Mutations in a minibinder against MraZ

The target is the transcriptional regulator MraZ from Actinomycetes.

Target sequence: MFVGSYPLRLDEKGRLALPVRYRELVADGMVIKKGQERCVYGLTMARVAEQSAALKSMAPADTNAGRMHARMSFGSMVEVEADKTGRITIPATLREYAGLDRDVVVVGVDTRFEIWDSGTWDAYVAEQEAVFAAMESEGMPTLS

Starting binder sequence: QEEEEEEEEIIRLLLKEIREVEKQPSYEGYRELIRRIYRMYKNSKSKAFRRQLFLLLMDLRRKYQRYLARERRRRHDHHQ

Backbone model:
């Protein structure tokens, strides 16, 4: 289980020192990929196997959206391994997708962690807070 | 340190509740949980806890949107 929130920094080579408690969880390898938002997801190899099996049972060729989802889910996956100092290298393509520069935040949510540029995270939160405030007052979410 | 352990336990419990709502999805179930997590988010001064709560909110919102889309299709197909 990935939990916690860690403000961290990438080095010039795009390397990130994983939180210590994450290193044991990914000791057998891990995958990083494009997130649903402009972030990078980190997953264990076991979780990738579970998602792969689930997608096969869904018959992803059934719809255009299903085919697109499969391409996004698997097409950006990069297998990475933490080095002896617990660092992983985030490829330039994923750094560009997520707008990662130097200051990042890593947030664990159960079966994955997410790597966000700190500025992108702050902007995203500010943009989305109004949706949740409206839900608290009225009940029906605005999905704009 | 003790506060961080309490916050982590709260996150574990919320993840459990999200799974329960997914098993028995309802309009009210999603709304109540989203509201409660948002109140926790607003009332917390811990930056780390707020970030975790906000990710839970975004994930839960996506699940809620899918539920609403499924309910719209069901009502269209079966006329309720």
């Amino acid at each position: 289980m990935f939990v916690g929130s860690y403000p961290l920094r990438l080095d010039e080579k795009g390397r990130l020192a994983l939180p210590v408690r994450y290193r044991e969880l990914v000791a057998d390898g891990m995958v990083i990929k494009k997130g649903q938002e402009r972030c990078v997801y980190g997953l264990t190899m076991a979780r990738v196997a579970e998602q792969s099996a689930a997608l096969k049972s869904m018959a992803p060729a059934d719809t255009n959206a299903g085919r697109m989802h499969a391409r996004m889910s698997f097409g950006s996956m990069v297998e990475v391994e933490a080095d002896k100092t617990g660092r992983i290298t985030i490829p330039a393509t994923l750094r560009e997708y997520a707008g990662l520069d130097r200051d990042v935040v890593v947030v664990g949510v159960d079966t994955r962690f997410e790597i966000w540029d700190s500025g992108t995270w702050d902007a995203y939160v500010a943009e989305q807070e109004a949706v949740f405030a409206a839900m608290e007052s009225e009940g029906m979410p605005t999905l704009s | 340190q003790e506060e961080e352990e309490e916050e982590e336990e709260i996150i574990r419990l919320l993840l459990k509740e999200i799974r329960e709502v997914e098993k028995q999805p309802s309009y009210e179930g999603y709304r109540e949980l989203i509201r409660r997590i948002y109140r926790m988010y607003k009332n917390s001064k811990s930056k780390a806890f707020r970030r975790q709560l906000f990710l839970l909110l975004m994930d839960l919102r996506r699940k809620y949107q899918r539920y609403l889309a499924r309910e719209r299709r069901r009502r269209h197909d079966h006329h309720q």

All structures and binding outcomes here are computed predictions, and none has been checked by experiment.

Design 1. The sequence containing R50Y and R61Y, both in binder helix 3, is predicted to bind more loosely than the starting binder, which is the first reference. Y61 stays against target V131 and F132 and reaches M135, but lacks the arginine's hydrogen bond to target Q128. Y50 loses a faint contact with target E129. The missing hydrogen bond may matter, though the mutations cannot be separated. Neither is kept.

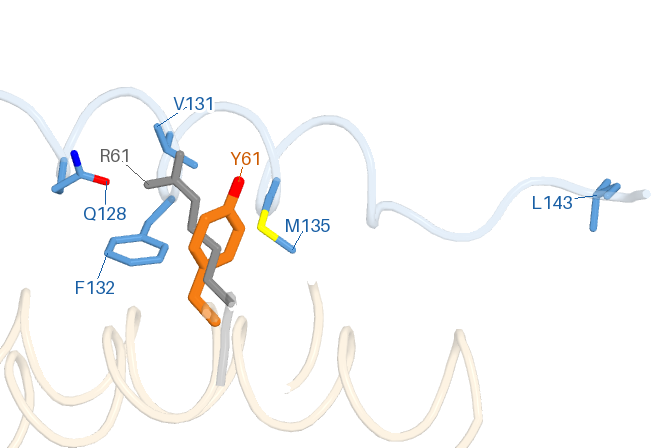
R61Y beside target Q128, V131, F132 and M135, with the old side chain in gray, the new one in orange and target residues in blue. In every panel, a dashed line is a polar contact in that particular model; only those that persist from model to model count as bonds in the text.

Design 2. When I34R, Y41V and L57Y are introduced into the reference, predicted binding declines sharply, and the binder cannot be reliably placed on the target. In the reference, binder I34 (helix 2) and L57 (helix 3) both rest against target F132, while binder Y41 hydrogen-bonds to target E129. Charge or extra bulk beside the phenyl ring could be responsible, as could losing the hydrogen bond. The reference stands.

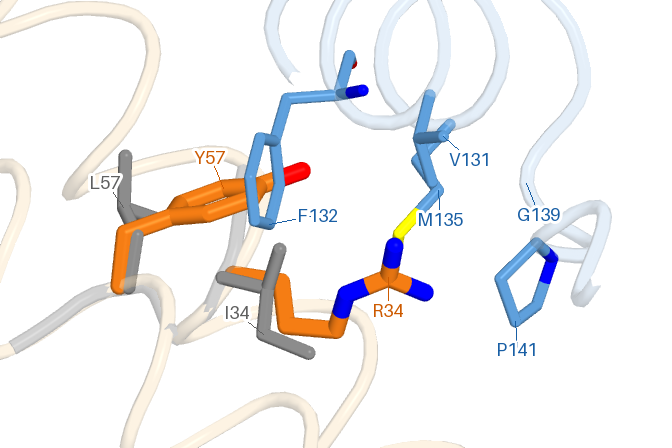
I34R and L57Y laid onto the reference pose, near target V131, F132 and M135.

Design 3. For Q52F and L55Q in helix 3, the computed binding verdict is strongly unfavorable, with no trustworthy model of the complex. Binder Q52 normally hydrogen-bonds to the backbone of target G4, which a phenylalanine side chain cannot do. Binder L55 lies against target V107, V109, E114 and W121, a mostly nonpolar patch where an amide may be costly to bury. Both mutations are dropped.

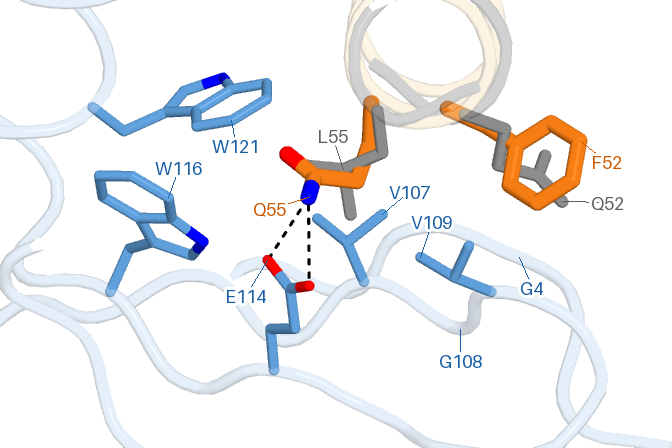
L55Q and Q52F with target G4, V107, V109, E114 and W121.

Design 4. The short version for R31M and F54V: worse binding is expected. In helix 3, F54 spans target W121, Y124, V125, Q128 and F132, whereas valine reaches only W121 and V125. Binder M58 also loses target F132, while M31 in helix 2 picks up target M135. A short, branched side chain may leave the space at 54 underfilled, though its effect is not isolated. The reference is unchanged.

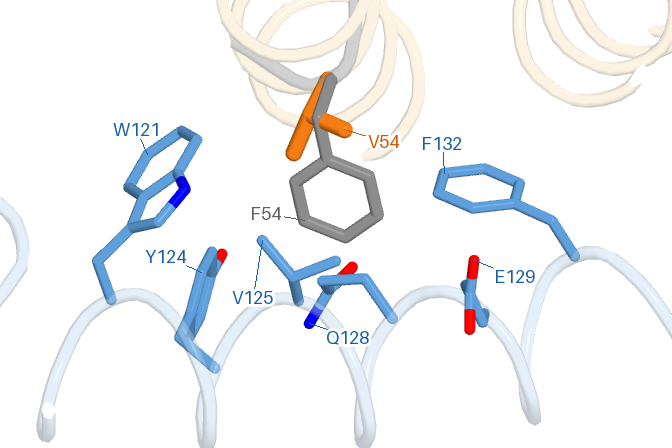
F54V facing target W121, Y124, V125, Q128 and F132.

Design 5. Flagging F54M: predicted to be tighter than the reference. Methionine retains target W121, V125, Q128 and F132, giving up only Y124. Binder R50 gains a salt bridge with target E129 and binder M58 trades target F132 for W121, although binder R35 and R62 lose some contact. A long, flexible side chain plausibly covers this target helix while letting its neighbors settle. This design becomes the reference.

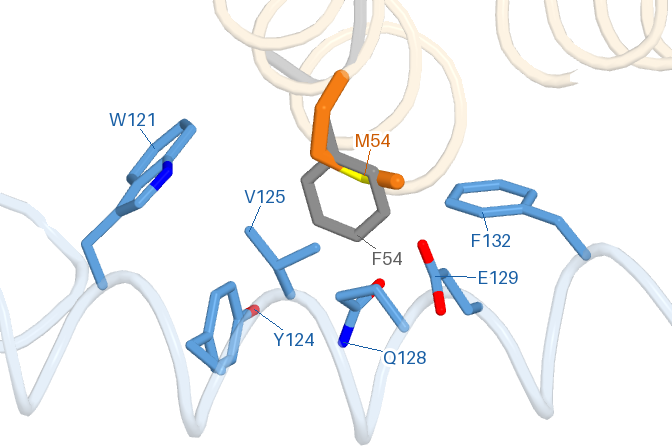
F54M facing target W121, Y124, V125, Q128, E129 and F132.

Design 6. The sequence containing R19K, R35H and R62E binds with about the same predicted tightness. K19 in helix 1 preserves the salt bridge to target D110. H35 exchanges a hydrogen bond to the backbone of target G139 for contact with M140. E62 hydrogen-bonds to target Q36 and removes a positive charge near target R112. These trades may cancel or each be minor, and none is carried forward.

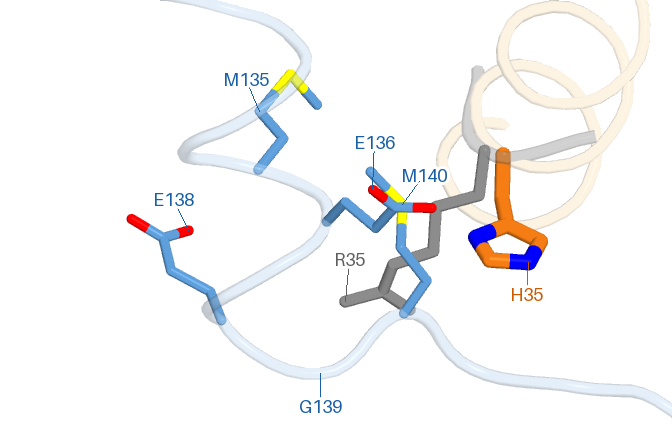
R35H near target M135, E136, G139 and M140.

Design 7. When R31Q and Y38W enter helix 2 of the reference, modelled binding improves. W38 keeps the tyrosine's contacts with target F132, A133 and E136, extends to E129 and hydrogen-bonds to E136. Q31 lies against target M140, replacing the arginine's contact with P141 and hydrogen bond to the M135 backbone. The broad indole, with its NH donor, seems suited to this partly nonpolar, partly acidic surface, but the gain belongs to the pair. Both join the reference.

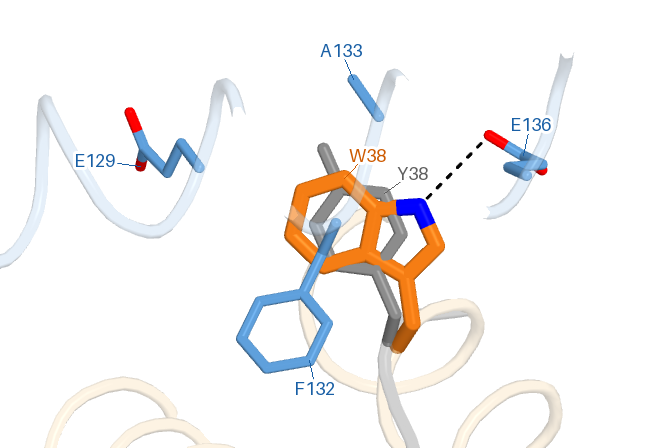
Y38W with target E129, F132, A133 and E136.

Design 8. Looking at L15V, I34E and R61Q, the predicted verdict is strongly unfavorable, and no dependable binding geometry emerges. In the reference, binder L15 touches target M1 and D110, I34 touches target F132 and M140, and R61 runs along target V131, F132 and M135. Burying a carboxylate at 34 is a plausible penalty, and the shorter side chains at 15 and 61 may add to it. All are discarded.

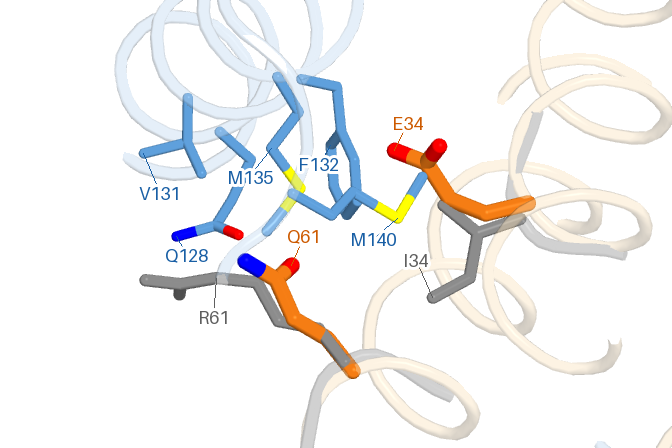
R61Q and I34E laid onto the reference pose, near target V131, F132, M135 and M140.

Design 9. The short version for K42L, D59E and Y64D: much worse predicted binding. L42 in helix 2 forfeits the salt bridge to target E136, and D64 in helix 3 loses the tyrosine's hydrogen bond to the backbone of target P141. Binder Q31, I34 and L68 also release target M140 or P141. E59 forms a salt bridge with target R112, apparently too little to compensate. The reference stays.

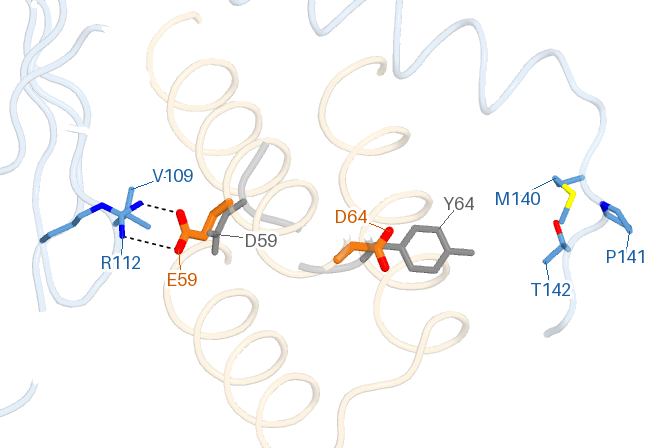
Y64D and D59E with target V109, R112, M140 and P141.

Design 10. Flagging I11L: in the prediction, indistinguishable from the reference. This helix 1 isoleucine only grazes target V3, and leucine makes no consistent contact, so the position probably contributes little directly. Binder L56 gains contact with target V109 and binder D59 pairs with target R112, without shifting the outcome. I11 is retained.

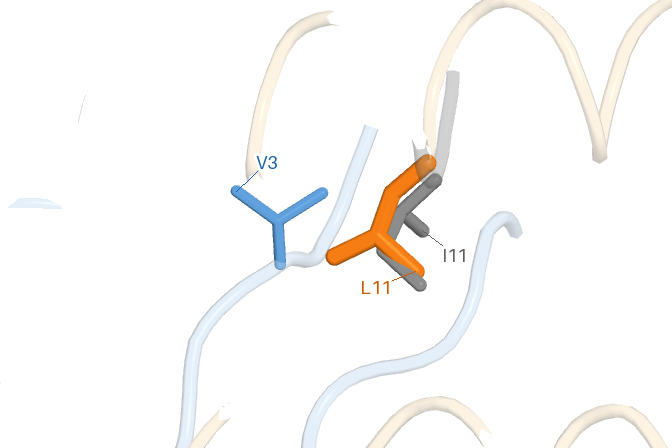
I11L beside target V3.

Design 11. The sequence containing R12E and L15I, both in helix 1, is predicted to bind with unchanged tightness. E12 removes a positive charge near target R21 and keeps M1, but loses V3. I15 meets target M1 and D110 just as leucine does, suggesting that a similarly sized aliphatic residue serves equally well. Any electrostatic relief brings no net benefit, and neither mutation is adopted.

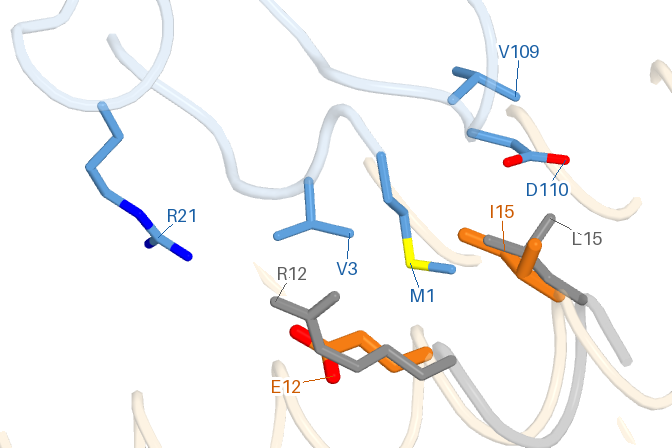
L15I and R12E with target M1, V3, R21 and D110.

Design 12. When Y27Q, L55A and R62K are introduced, predicted binding improves. Where Y27 in helix 2 simply rests on target L143, glutamine hydrogen-bonds to that residue's backbone and touches T142. A55 keeps only target V107, giving up V109, E114 and W121. K62 preserves the salt bridge to target E37 and touches Q36, still near the like charge of R112. Binder M58 also gains target V125. The new hydrogen bond or a closer fit around alanine could explain the gain, but neither is isolated. This is the new reference.

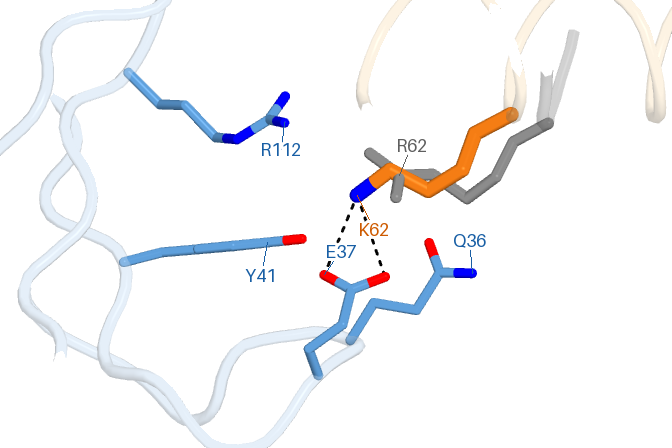
R62K among target Q36, E37, Y41 and R112.

Design 13. Looking at S46N, Q52A and K62S, the computed binding verdict is neutral. Binder position 46 sits in a loop and stays clear of the target. A52 loses the hydrogen bond to the backbone of target G4, and S62 loses the salt bridge to target E37, only brushing Q36. These polar links seem dispensable here, perhaps because water substitutes for them. The reference holds.

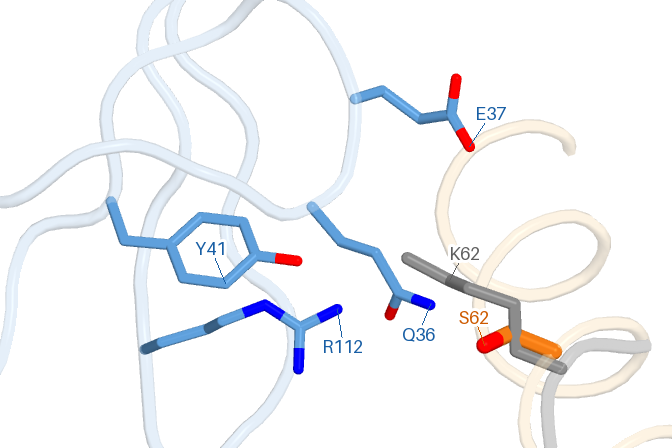
K62S among target Q36, E37, Y41 and R112.

Design 14. The short version for L15Y, I34T and L57Y: far weaker binding is predicted. Y15 keeps target D110 but swaps M1 for V109, T34 keeps target F132 but swaps M140 for L143, and Y57 adds target Q128 to F132. Binder Q31 and R35 also lose target M140, and binder W38 loses target A133. Bulky rings and a smaller, more polar residue at 34 may disturb the fit despite the new contacts. None is kept.

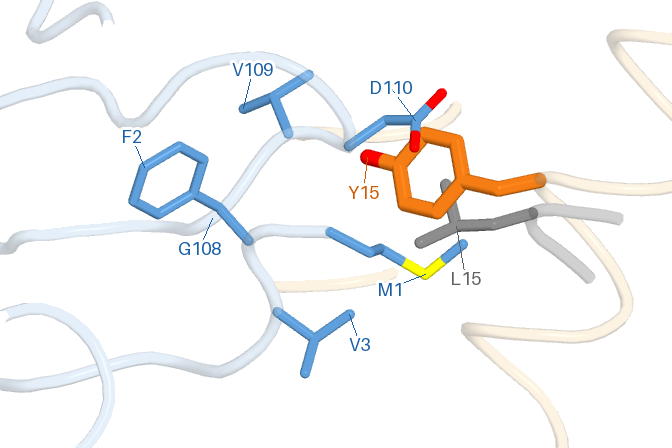
L15Y with target M1, V3, V109 and D110.

Design 15. Flagging L15E, R35Q and R72H: predicted to be much looser than the reference. E15 leaves target M1 and hydrogen-bonds to the backbone of target D110, placing acid beside acid. H72 in helix 3 loses the arginine's hydrogen bond to the backbone of target T142, while Q35 keeps target M140 and adds P141. Charge repulsion and a weaker hold on the target's C-terminal loop are both plausible causes. The reference remains.

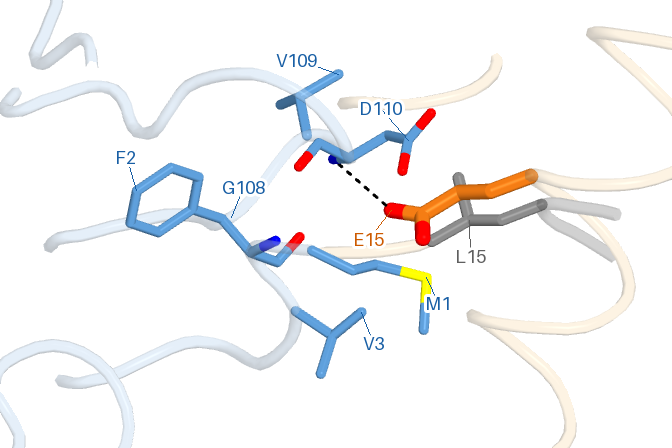
L15E with target M1, V3, V109 and D110.

Design 16. The sequence containing L14F and S46D is expected to bind about as tightly as the reference. Neither binder position, 14 in helix 1 or 46 in the loop, makes lasting contact with the target before or after mutation. That probably explains why the added bulk and charge have little effect. Neither is carried forward.

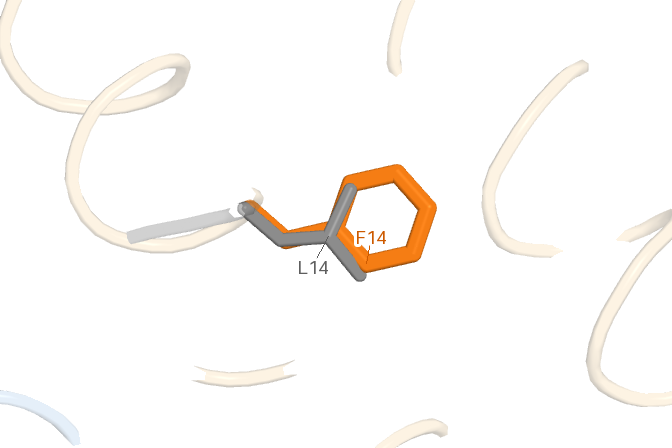
L14F, with no target residue close enough to be drawn.

Design 17. When A48N and R51Y are introduced into helix 3, predicted binding holds steady. N48 hydrogen-bonds to the backbone of target S5, which alanine hardly reaches. Y51 stays against target W121 but hydrogen-bonds to D122 in place of S5, and binder M54 gains target E129 and F132. This looks like an even exchange, and the reference is unchanged.

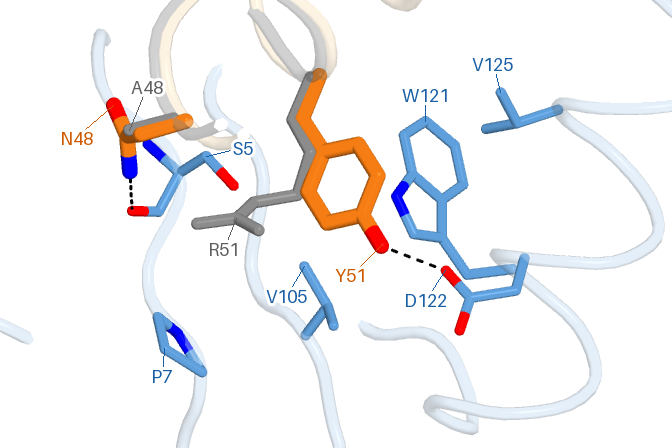
R51Y and A48N with target S5, P7, W121 and D122.

Design 18. For R51Y alone, the predicted verdict is neutral. Tyrosine keeps the arginine's contacts with target S5 and W121 and again moves the hydrogen bond to D122. Comparison with design 17 suggests that A48N is neither rescuing the tyrosine nor adding much itself. R51 stays.

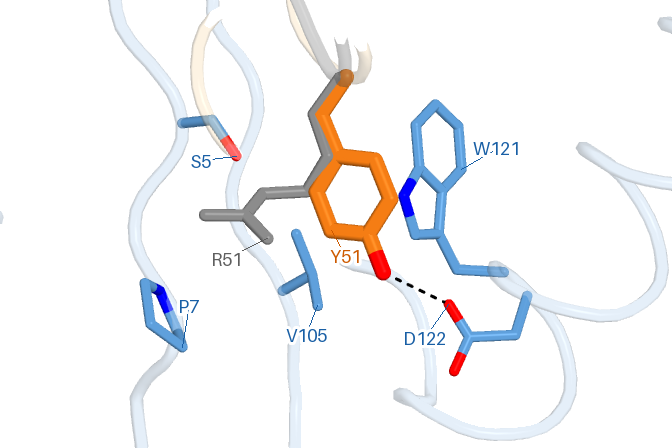
R51Y with target S5, V105, W121 and D122.

Design 19. The short version for I34L: likely no change in predicted binding. Leucine keeps target M140 but loses F132. Its tolerance, set against the large declines in designs carrying arginine, glutamate or threonine here, suggests that nonpolar character matters more than exact shape, although those designs also carry other mutations. I34 is retained.

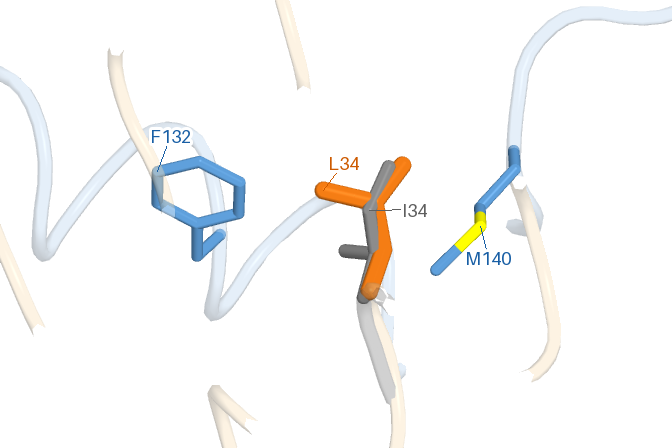
I34L beside target F132 and M140.

The best design overall is design 12, which carries Y27Q, R31Q, Y38W, F54M, L55A and R62K and is predicted to bind far better than the start.

Final binder sequence: QEEEEEEEEIIRLLLKEIREVEKQPSQEGYQELIRRIWRMYKNSKSKAFRRQLMALLMDLRKKYQRYLARERRRRHDHHQ

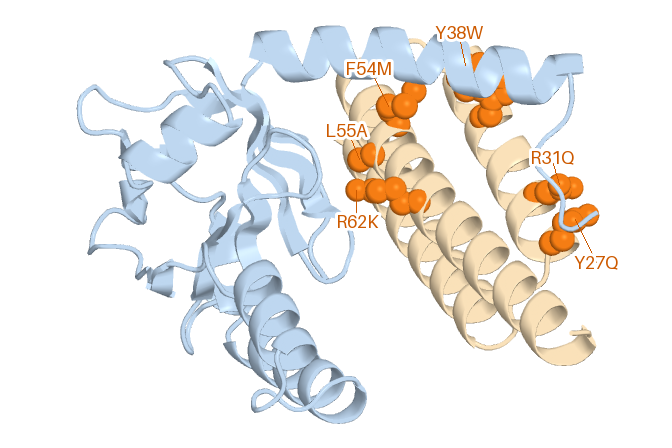
The whole final complex, with the target in pale blue, the binder in pale orange and side chains that differ from the start as orange spheres.

The predictions favor a binder whose helices 2 and 3 cover the target's helical stretch from W121 to E136 with well-fitted, largely nonpolar side chains. Methionine at binder position 54 is the only improvement traced to a single mutation. Around target F132, the favored designs have an aliphatic residue at binder position 34, tryptophan at 38, leucine at 57 and the long arginine chain at 61, with M58 alongside. Alanine suffices at 55, and leucine or isoleucine suits position 15 against target M1 and D110.

Around this core, the favored design has salt bridges from binder R19, K42 and R50 to target D110, E136 and E129, respectively. Binder Q27, Q31, Y64 and R72 hydrogen-bond to the backbone of target P141 to L143. Binder positions 11, 12, 14, 46, 48, 51 and 62 appear tolerant of the substitutions tried.

The predictions disfavor designs with charged or polar residues at 34, an acid at 15, tyrosine at 15 or 57, valine at 54, or Q52F together with L55Q, as well as those that replace binder K42, R61 or Y64. Each of these warnings comes from mutations made in combination, so the cost of any one remains an inference.